Antibody recognition of a bacterial addiction module antidote protein

The target was a bacterial addiction module antidote protein, possibly a single domain of it, and the binder was an antibody Fv.

Target sequence: MDESRFRVFDAAEFLDSEEAIAAYVSDAMQDADPDRLLTALATVARARGMSRLAEATGLGRESLYKALRPGAKPRFDTILRIMKGLDIRLQATVMP

Starting Fv: VH: QVQLKESGPGLVAPSQSLSITCTVSGFSLRDSVVHWVRQPPGKGLEWLGIILEFSLKHYDSALMSRLSISKDNSKSQVFLKMNSLQSTDTAMYYCASPGNYKNLHFDYWGQGTLVTVSA VL: DVLMTQTPLSLPVSLGDQASISCRSSQILENSNGNTFLEWYLQKPGQSPKLLIYKVSNRASGVPDRFSGSGSGTDFTLKISGVEAEDLGVYYCFQTIGKVMTFGGGTQLEIK

A model of the two together, with the target as the first chain:
């Protein structure tokens, strides 16, 4: 089906509450595929503002784009820094 | 081949809750879009809500306080839950999807499941 | 939410006549890229809806030439030239410009 025929979905438009953002990132972490987490964080960063994230993390905009693109292998401390800049805290739960 | 099939309770009492399952095949639910639509008998189509990638979702504004949409990617199932049922919630309930496309369309529809809310 | 108002609610016609169905939206359906996301669906008795027209005037695959859509802004029309028995059913307009998507109230096409 041709995408030019119908409205193309952009998830950033739907990330309009803190609850939506938390659920979105949590879902992205359900499978052990790091590219899905990078995709989710990049989308949240676009929704919240890339310039605001750069300021909050102290990272350059270019460094943020590089860290979050598909196939990137950012250090985990970089991911924690980005999550903190997006006001996201990780919490572990024990699987049943 | 893309298919969707709804399964629901049939008859439900007023003030109770509704749960409907949409089972999909022929595409990956994880990366896809699924809509819920209902149609009261003899009346028009009513869009209820949508679930997107990473369980992002949005609902009809008038029904959002009573609706919950969720999914289980591993089972290829999408769930519709509605609380505080009234007789006006009697309808044929459909799930619909574009399949493998990243757009907001309904190329494929389930056959529908009738839910009757009656004392 | 975008309100979609269809008229008429019931449209009796003779076979071979032209049918005209109106859909009016409470908001402009054109996005910033110039796309107008207004669709028309036909639901035949006992069946799920099927797409007829997308982006106002484009016929979906397999839809006969007798179906044409037109309009802009908030006012849209579906015309059926030479109505055939297989065209009977309920027609719906549908918008996807907002996050809440909405159908019109429907127009039942029936033979006199």
């Amino acid at each position: 089906m041709d995408e030019s025929r119908f409205r193309v979905f952009d998830a950033a438009e739907f990330l309009d509450s803190e609850e939506a953002i938390a659920a979105y990132v949590s879902d992205a972490m359900q499978d052990a595929d790091p590219d899905r987490l990078l995709t989710a964080l990049a989308t949240v960063a676009r929704a919240r503002g890339m310039s605001r994230l750069a300021e909050a993390t102290g990272l350059g905009r270019e460094s943020l784009y590089k860290a979050l693109r598909p196939g990137a292998k950012p250090r985990f401390d970089t991911i924690l820094r980005i999550m903190k800049g997006l006001d996201i805290r990780l919490q572990a739960t024990v699987m049943p | 081949q893309v298919q969707l099939k709804e399964s629901g309770p049939g008859l439900v009492a007023p003030s109770q809750s509704l749960s409907i399952t949409c089972t999909v095949s022929g595409f990956s639910l994880r990366d896809s879009v699924v809509h819920w639509v209902r149609q009261p008998p003899g009346k028009g189509l009513e869009w209820l809500g949508i679930i997107l990638e990473f369980s992002l979702k949005h609902y009809d504004s008038a029904l959002m306080s009573r609706l919950s949409i969720s999914k289980d990617n591993s089972k290829s199932q999408v769930f519709l839950k509605m609380n505080s049922l009234q007789s006006t919630d009697t309808a044929m309930y459909y799930c619909a999807s574009p399949g493998n496309y990243k757009n907001l369309h309904f190329d494929y529809w389930g056959q529908g499941t009738l839910v009757t809310v009656s004392a | 939410d975008v309100l979609m108002t269809q008229t008429p609610l019931s449209l009796p016609v003779s076979l071979g006549d032209q049918a005209s169905i109106s859909c009016r939206s409470s908001q402009i359906l054109e996005n910033s890229n110039g796309n107008t996301f207004l669709e028309w669906y036909l639901q035949k008795p006992g069946q799920s809806p099927k797409l007829l027209i997308y982006k106002v005037s484009n016929r979906a695959s397999g839809v006969p030439d007798r179906f044409s859509g037109s309009g802009s802004g908030t006012d849209f029309t579906l015309k059926i030239s030479g109505v055939e028995a297989e065209d009977l059913g309920v027609y719906y307009c549908f918008q996807t410009i907002g996050k809440v998507m909405t159908f019109g109230g429907g127009t039942q096409l029936e033979i006199k």

The site comprised the target's N-terminal stretch and the helices that follow, where hydrophobic residues such as Phe9, Phe14 and Tyr24 lie among charged ones such as Asp16, Asp27 and Arg36. All structures and outcomes here were computed, and none was measured in an assay. Residues are numbered sequentially along each chain, and the baseline means the best design at the time of each step.

1. Light-chain N33Y was predicted to impair binding. Neither side chain at this CDR-L1 position held a steady contact with the target. Elsewhere, heavy-chain Leu104 lost its backbone hydrogen bond to target Arg7 and light-chain Phe37 left target Phe6, suggesting an indirect effect.

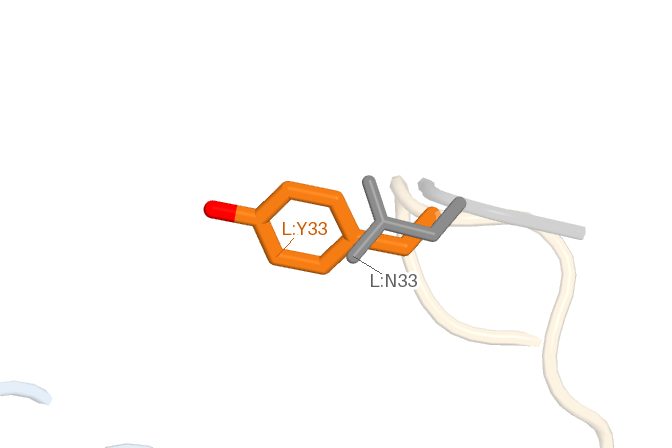
Light-chain N33Y, with the old binder overlaid on the new pose (old side chain gray, new orange; target residues, blue in other close-ups, are too distant to appear). Each close-up shows one of several predicted models, with close polar atoms joined by dashes; the text follows the consensus of the predictions, so the two can differ.

2. Heavy-chain L56Q + K102V ranked far lower, and the model could not place the antibody reliably. Leu56, in CDR-H2, had nestled against target Ala11, Phe14, Leu15 and Tyr24, a greasy patch probably ill-suited to a polar amide. Lys102 had bonded to target Phe9 through its backbone, which valine could in principle also do.

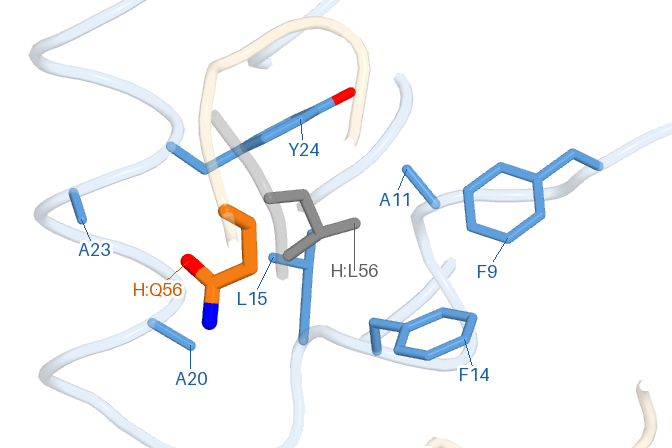
Heavy-chain L56Q with target Ala11, Phe14, Leu15 and Tyr24.

3. Light-chain K99R left predicted binding about the same and was not kept. Like lysine, arginine at this CDR-L3 position lay against target Phe14 and formed a salt bridge with Asp16. Its added hydrogen bond to the backbone of target Glu13 brought no evident benefit.

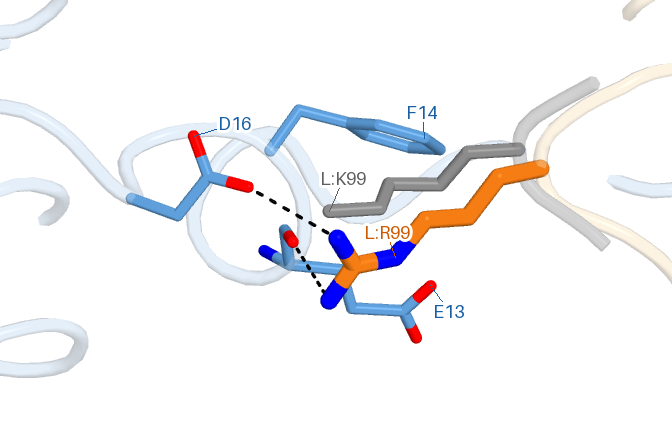
Light-chain K99R with target Glu13, Phe14 and Asp16.

4. With heavy-chain F54W + L56V, the antibody was less likely to bind, by the model, and had no dependable pose. Phe54, in CDR-H2, had rested on target Tyr24, Asp27, Ala28 and Arg36. Tryptophan may have been too bulky there, or valine too short to fill the place of Leu56.

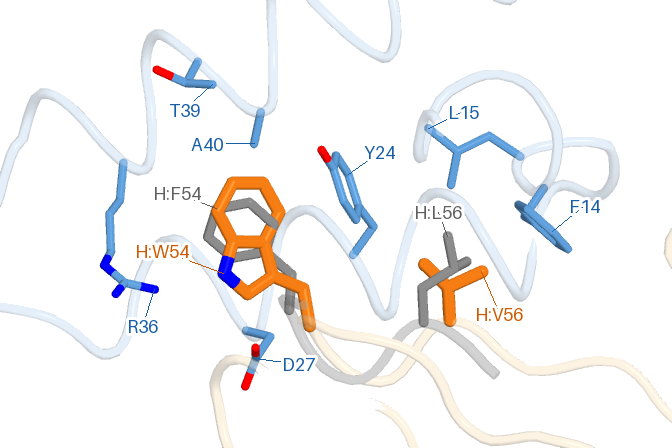
Heavy-chain F54W + L56V with target Phe14, Leu15, Tyr24, Asp27 and Arg36.

5. Heavy-chain N103G + H105Y ranked lower. Both original CDR-H3 residues had touched target Phe6. Tyrosine kept that contact and added a hydrogen bond to the backbone of target Arg5, whereas glycine only grazed Phe6 and Arg7. Lost packing or a floppier loop may have outweighed the new bond.

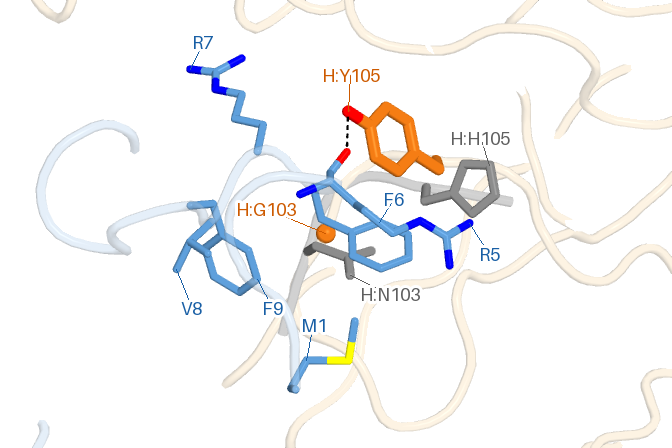
Heavy-chain N103G + H105Y with target Arg5, Phe6 and Arg7.

6. Heavy-chain L104M + light-chain Y54K was predicted to weaken binding. Methionine, in CDR-H3, retained leucine's contact with target Phe9 but lost the packing and backbone bond with Arg7. The framework tyrosine had covered target Arg5 and Phe6, while lysine merely brushed Asp2. The antibody settled differently, plausibly because both holds on the N-terminal stretch had loosened.

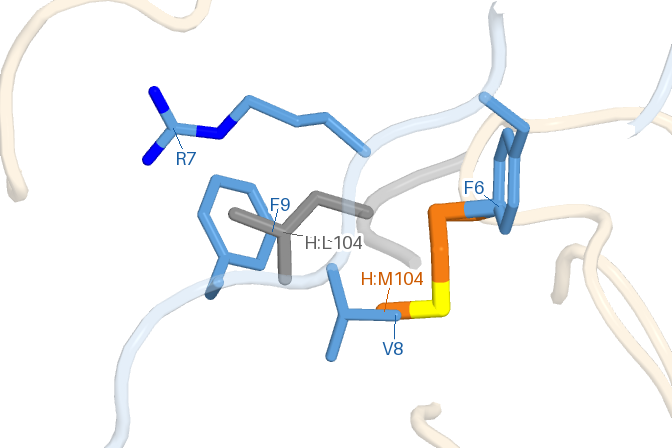
Heavy-chain L104M with target Phe6, Arg7, Val8 and Phe9, the old binder overlaid on the new pose.

7. Heavy-chain L56E + light-chain K99H made binding much less likely, by the model, and left the pose uncertain. Burying a carboxylate in the hydrophobic patch occupied by Leu56 would be costly. Histidine, mostly uncharged, was also unlikely to preserve lysine's salt bridge with target Asp16.

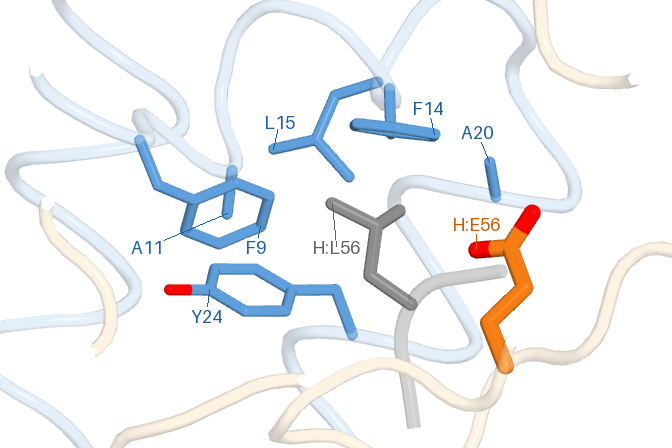
Heavy-chain L56E with target Ala11, Phe14, Leu15 and Tyr24.

8. Heavy-chain D31Y + F54W ranked below the baseline, with no trustworthy arrangement of the complex. Tyrosine removed the charge with which the CDR-H1 aspartate had paired with target Arg36. Tryptophan added bulk beside that same arginine, so either change could have been responsible.

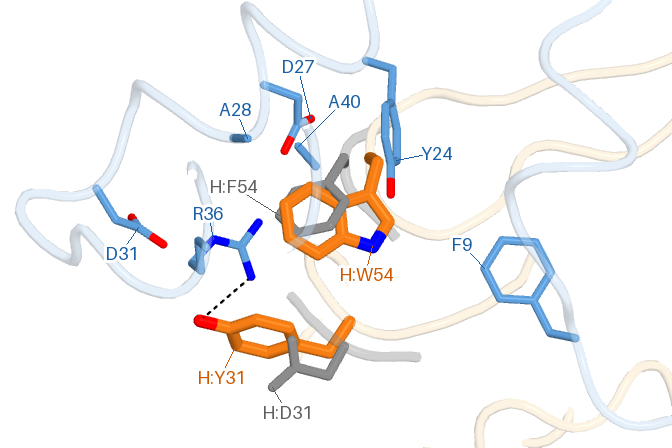
Heavy-chain D31Y + F54W with target Tyr24, Asp27, Ala28 and Arg36.

9. Heavy-chain L56P was predicted to impair binding. Made alone, this change showed that replacing Leu56 could suffice to unsettle the modelled complex. Proline is nonpolar, but it lacks leucine's reach toward target Phe14 and Leu15, and its ring may have distorted the loop.

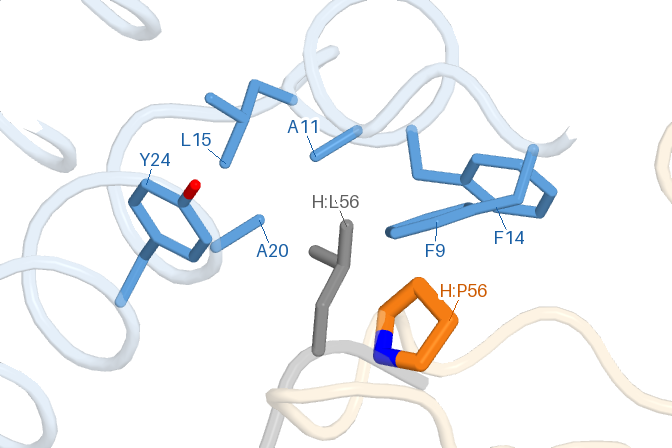
Heavy-chain L56P with target Ala11, Phe14, Leu15 and Tyr24, the variant overlaid on the earlier design's pose.

10. Heavy-chain L56G + light-chain Y54F ranked much lower and gave no reliable complex. Glycine offered the hydrophobic patch no side chain at all, whereas phenylalanine kept the ring that had met target Arg5 and Phe6. The loss of leucine was therefore the likelier cause.

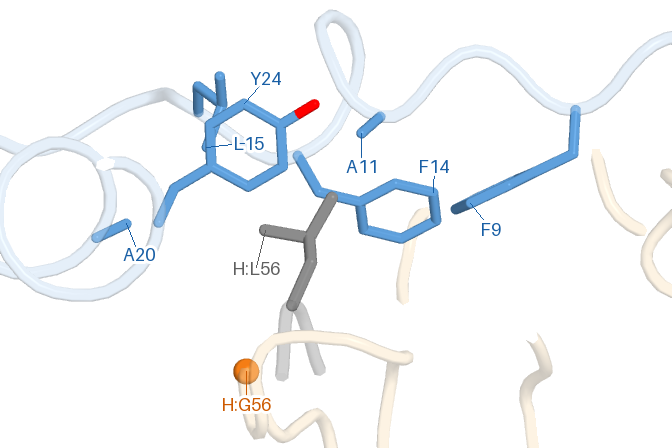
Heavy-chain L56G with target Ala11, Phe14, Leu15 and Tyr24.

11. Heavy-chain F54V + light-chain I97E lowered the modelled likelihood of binding. Valine reached only target Asp27, giving up Tyr24, Ala28 and Arg36, and neighboring heavy-chain Ser55 lost a hydrogen bond to Asp27. Glutamate, in CDR-L3, kept isoleucine's backbone bond to target Arg7. The contacts thus pointed to valine being too small.

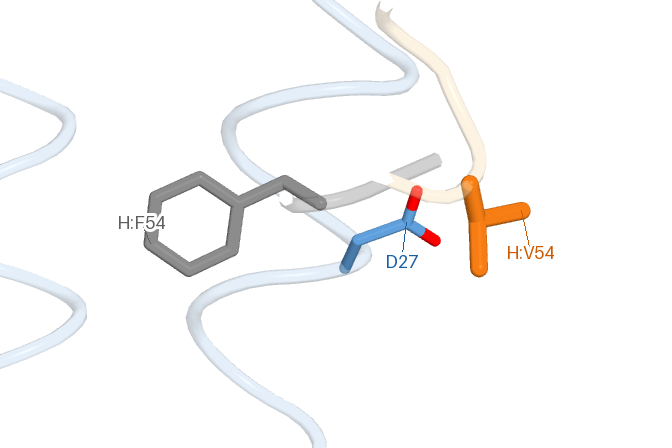
Heavy-chain F54V with target Asp27, the old binder overlaid on the new pose.

12. Heavy-chain V33I + F54L was predicted to improve binding and became the baseline. Isoleucine, in CDR-H1, reached target Phe9, which the shorter valine had not steadily touched, and heavy-chain Lys102 also closed against that ring. Leucine still covered target Tyr24, Asp27 and Ala28, though not Arg36. Fuller burial of Phe9 was a plausible explanation, but neither change was tested alone.

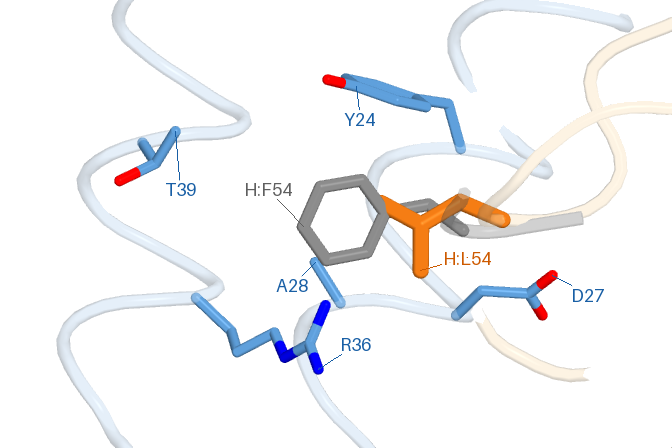
Heavy-chain F54L with target Tyr24, Asp27, Ala28 and Arg36.

13. Heavy-chain G99A ranked higher and was carried forward. Neither residue made steady contact with the target, so the contacts did not explain the gain. Alanine permits fewer backbone conformations than glycine and may have steadied CDR-H3.

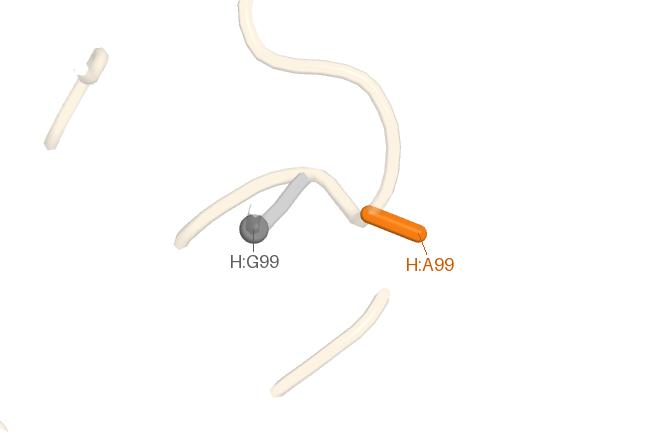
Heavy-chain G99A, the old binder overlaid on the new pose, with no target residue near enough to draw.

14. Heavy-chain D31E + L54N was predicted to impair binding severely, and no credible pose emerged. Glutamate kept the negative charge, but its extra length may have misaligned the salt bridge with target Arg36. Asparagine, though close to leucine in size, offered a polar group where hydrocarbon had met target Tyr24 and Ala28.

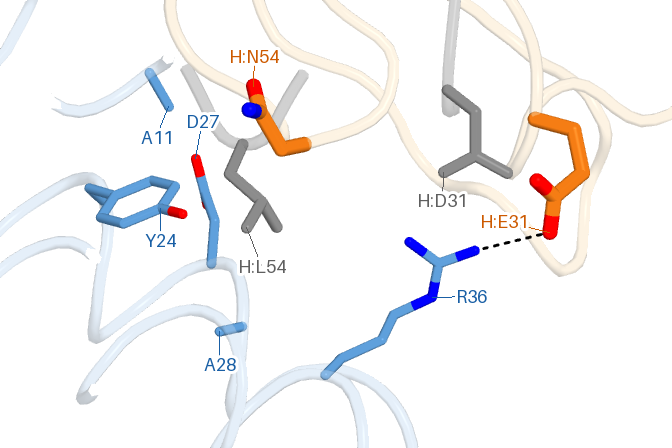
Heavy-chain D31E + L54N with target Tyr24, Asp27, Ala28 and Arg36.

15. Heavy-chain L104F + light-chain E39Y ranked far below the baseline, with the placement unresolved. Leu104 had fitted against target Arg7 and Phe9, and Glu39, in CDR-L1, against Phe6. Introducing aromatic rings at both positions may have crowded this segment.

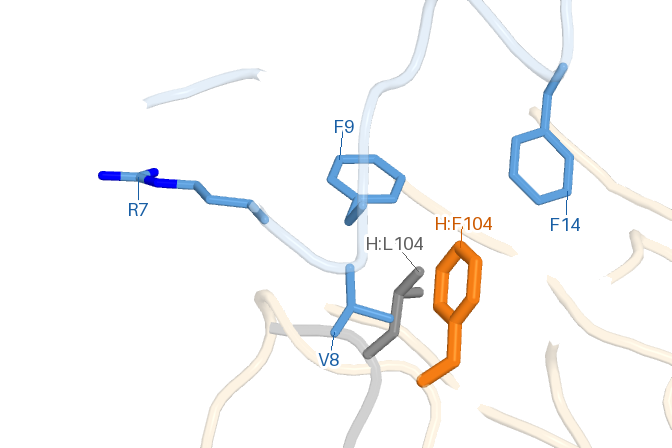
Heavy-chain L104F with target Arg7, Val8, Phe9 and Phe14.

16. Light-chain N33Y, now on the updated baseline, made the antibody far less likely to bind, by the model. Asparagine had only skimmed target Asp2, and tyrosine found no lasting partner. So small a difference in contacts did not account for the drop, although its direction matched step 1.

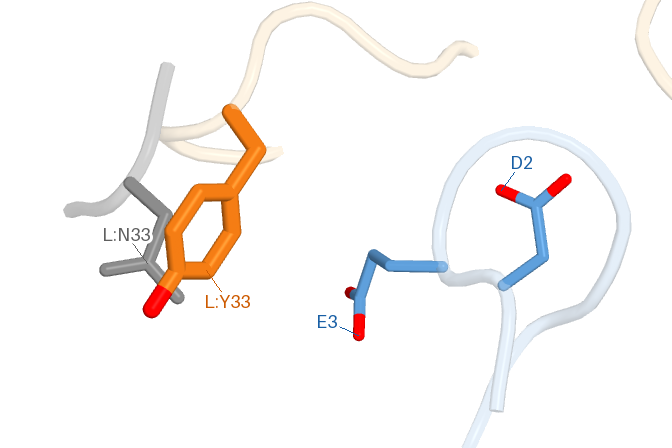
Light-chain N33Y with target Asp2 and Glu3.

17. Heavy-chain D31W + light-chain T96Q ranked far lower. Tryptophan lay against target Arg36 but could not replace the salt bridge. Glutamine, in CDR-L3, lost threonine's backbone bond to target Arg7, and heavy-chain Leu104 also released Arg7 as the antibody moved. Anchors on both sides of the site thus appeared to have weakened.

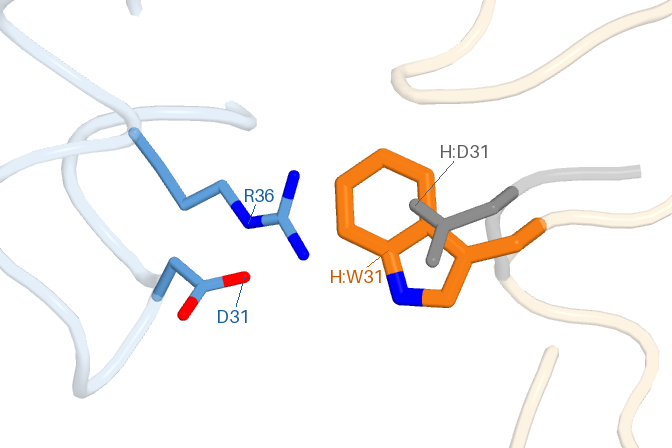
Heavy-chain D31W with target Asp31 and Arg36.

18. Light-chain F37L + K99T was predicted to improve binding and was kept. Leucine, in CDR-L1, met target Val8, whereas phenylalanine had touched Phe6 and Arg7. Threonine retained contact with target Glu13 and Phe14 but gave up the salt bridge to Asp16. The complex rearranged: heavy-chain His58 hydrogen-bonded to Asp16, Glu53 paired with Arg7, and Ile50 reached Phe14. These gains may have outweighed the losses, which included the backbone bond between heavy-chain Lys102 and target Phe9. Neither change could be credited alone.

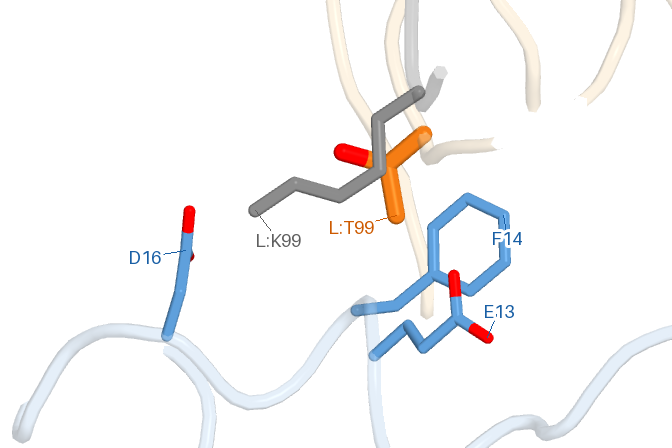
Light-chain K99T with target Glu13, Phe14 and Asp16.

The best design carried heavy-chain V33I + F54L + G99A and light-chain F37L + K99T. It ranked far above the start, and its interface was modelled with confidence.

Final Fv: VH: QVQLKESGPGLVAPSQSLSITCTVSGFSLRDSIVHWVRQPPGKGLEWLGIILELSLKHYDSALMSRLSISKDNSKSQVFLKMNSLQSTDTAMYYCASPANYKNLHFDYWGQGTLVTVSA VL: DVLMTQTPLSLPVSLGDQASISCRSSQILENSNGNTLLEWYLQKPGQSPKLLIYKVSNRASGVPDRFSGSGSGTDFTLKISGVEAEDLGVYYCFQTIGTVMTFGGGTQLEIK

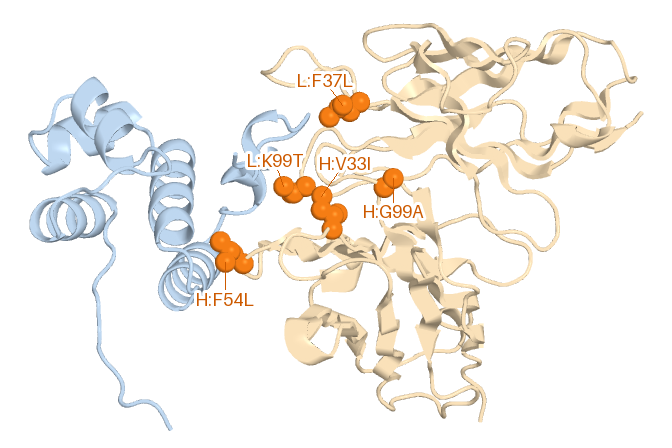
The final complex, with the target pale blue, the binder pale orange and the changed side chains as orange spheres.

For this target, the predictions favored a largely aliphatic surface over its exposed aromatic residues. Heavy-chain Leu56 covered target Ala11, Phe14, Leu15 and Tyr24, and every variant replacing it ranked lower. Heavy-chain Ile33, Leu52 and Leu104 met target Phe9. Heavy-chain position 54 appeared to suit a medium-sized hydrophobic residue, while light-chain Leu37 and Thr99 lay against target Val8 and Phe14, respectively. Away from the contacts, alanine was preferred to glycine at heavy-chain position 99.

Around this core, the favored design paired heavy-chain Asp31 with target Arg36 and Glu53 with Arg7, while heavy-chain Ser55 and His58 hydrogen-bonded to target Asp27 and Asp16. A positive charge at light-chain position 99 was dispensable in that arrangement. The predictions argued against tyrosine at light-chain position 33 and against polar or shortened side chains at heavy-chain position 56. They also disfavored replacing heavy-chain Asp31 or Leu104, or placing tryptophan, valine or asparagine at heavy-chain position 54, although most of this evidence came from paired changes.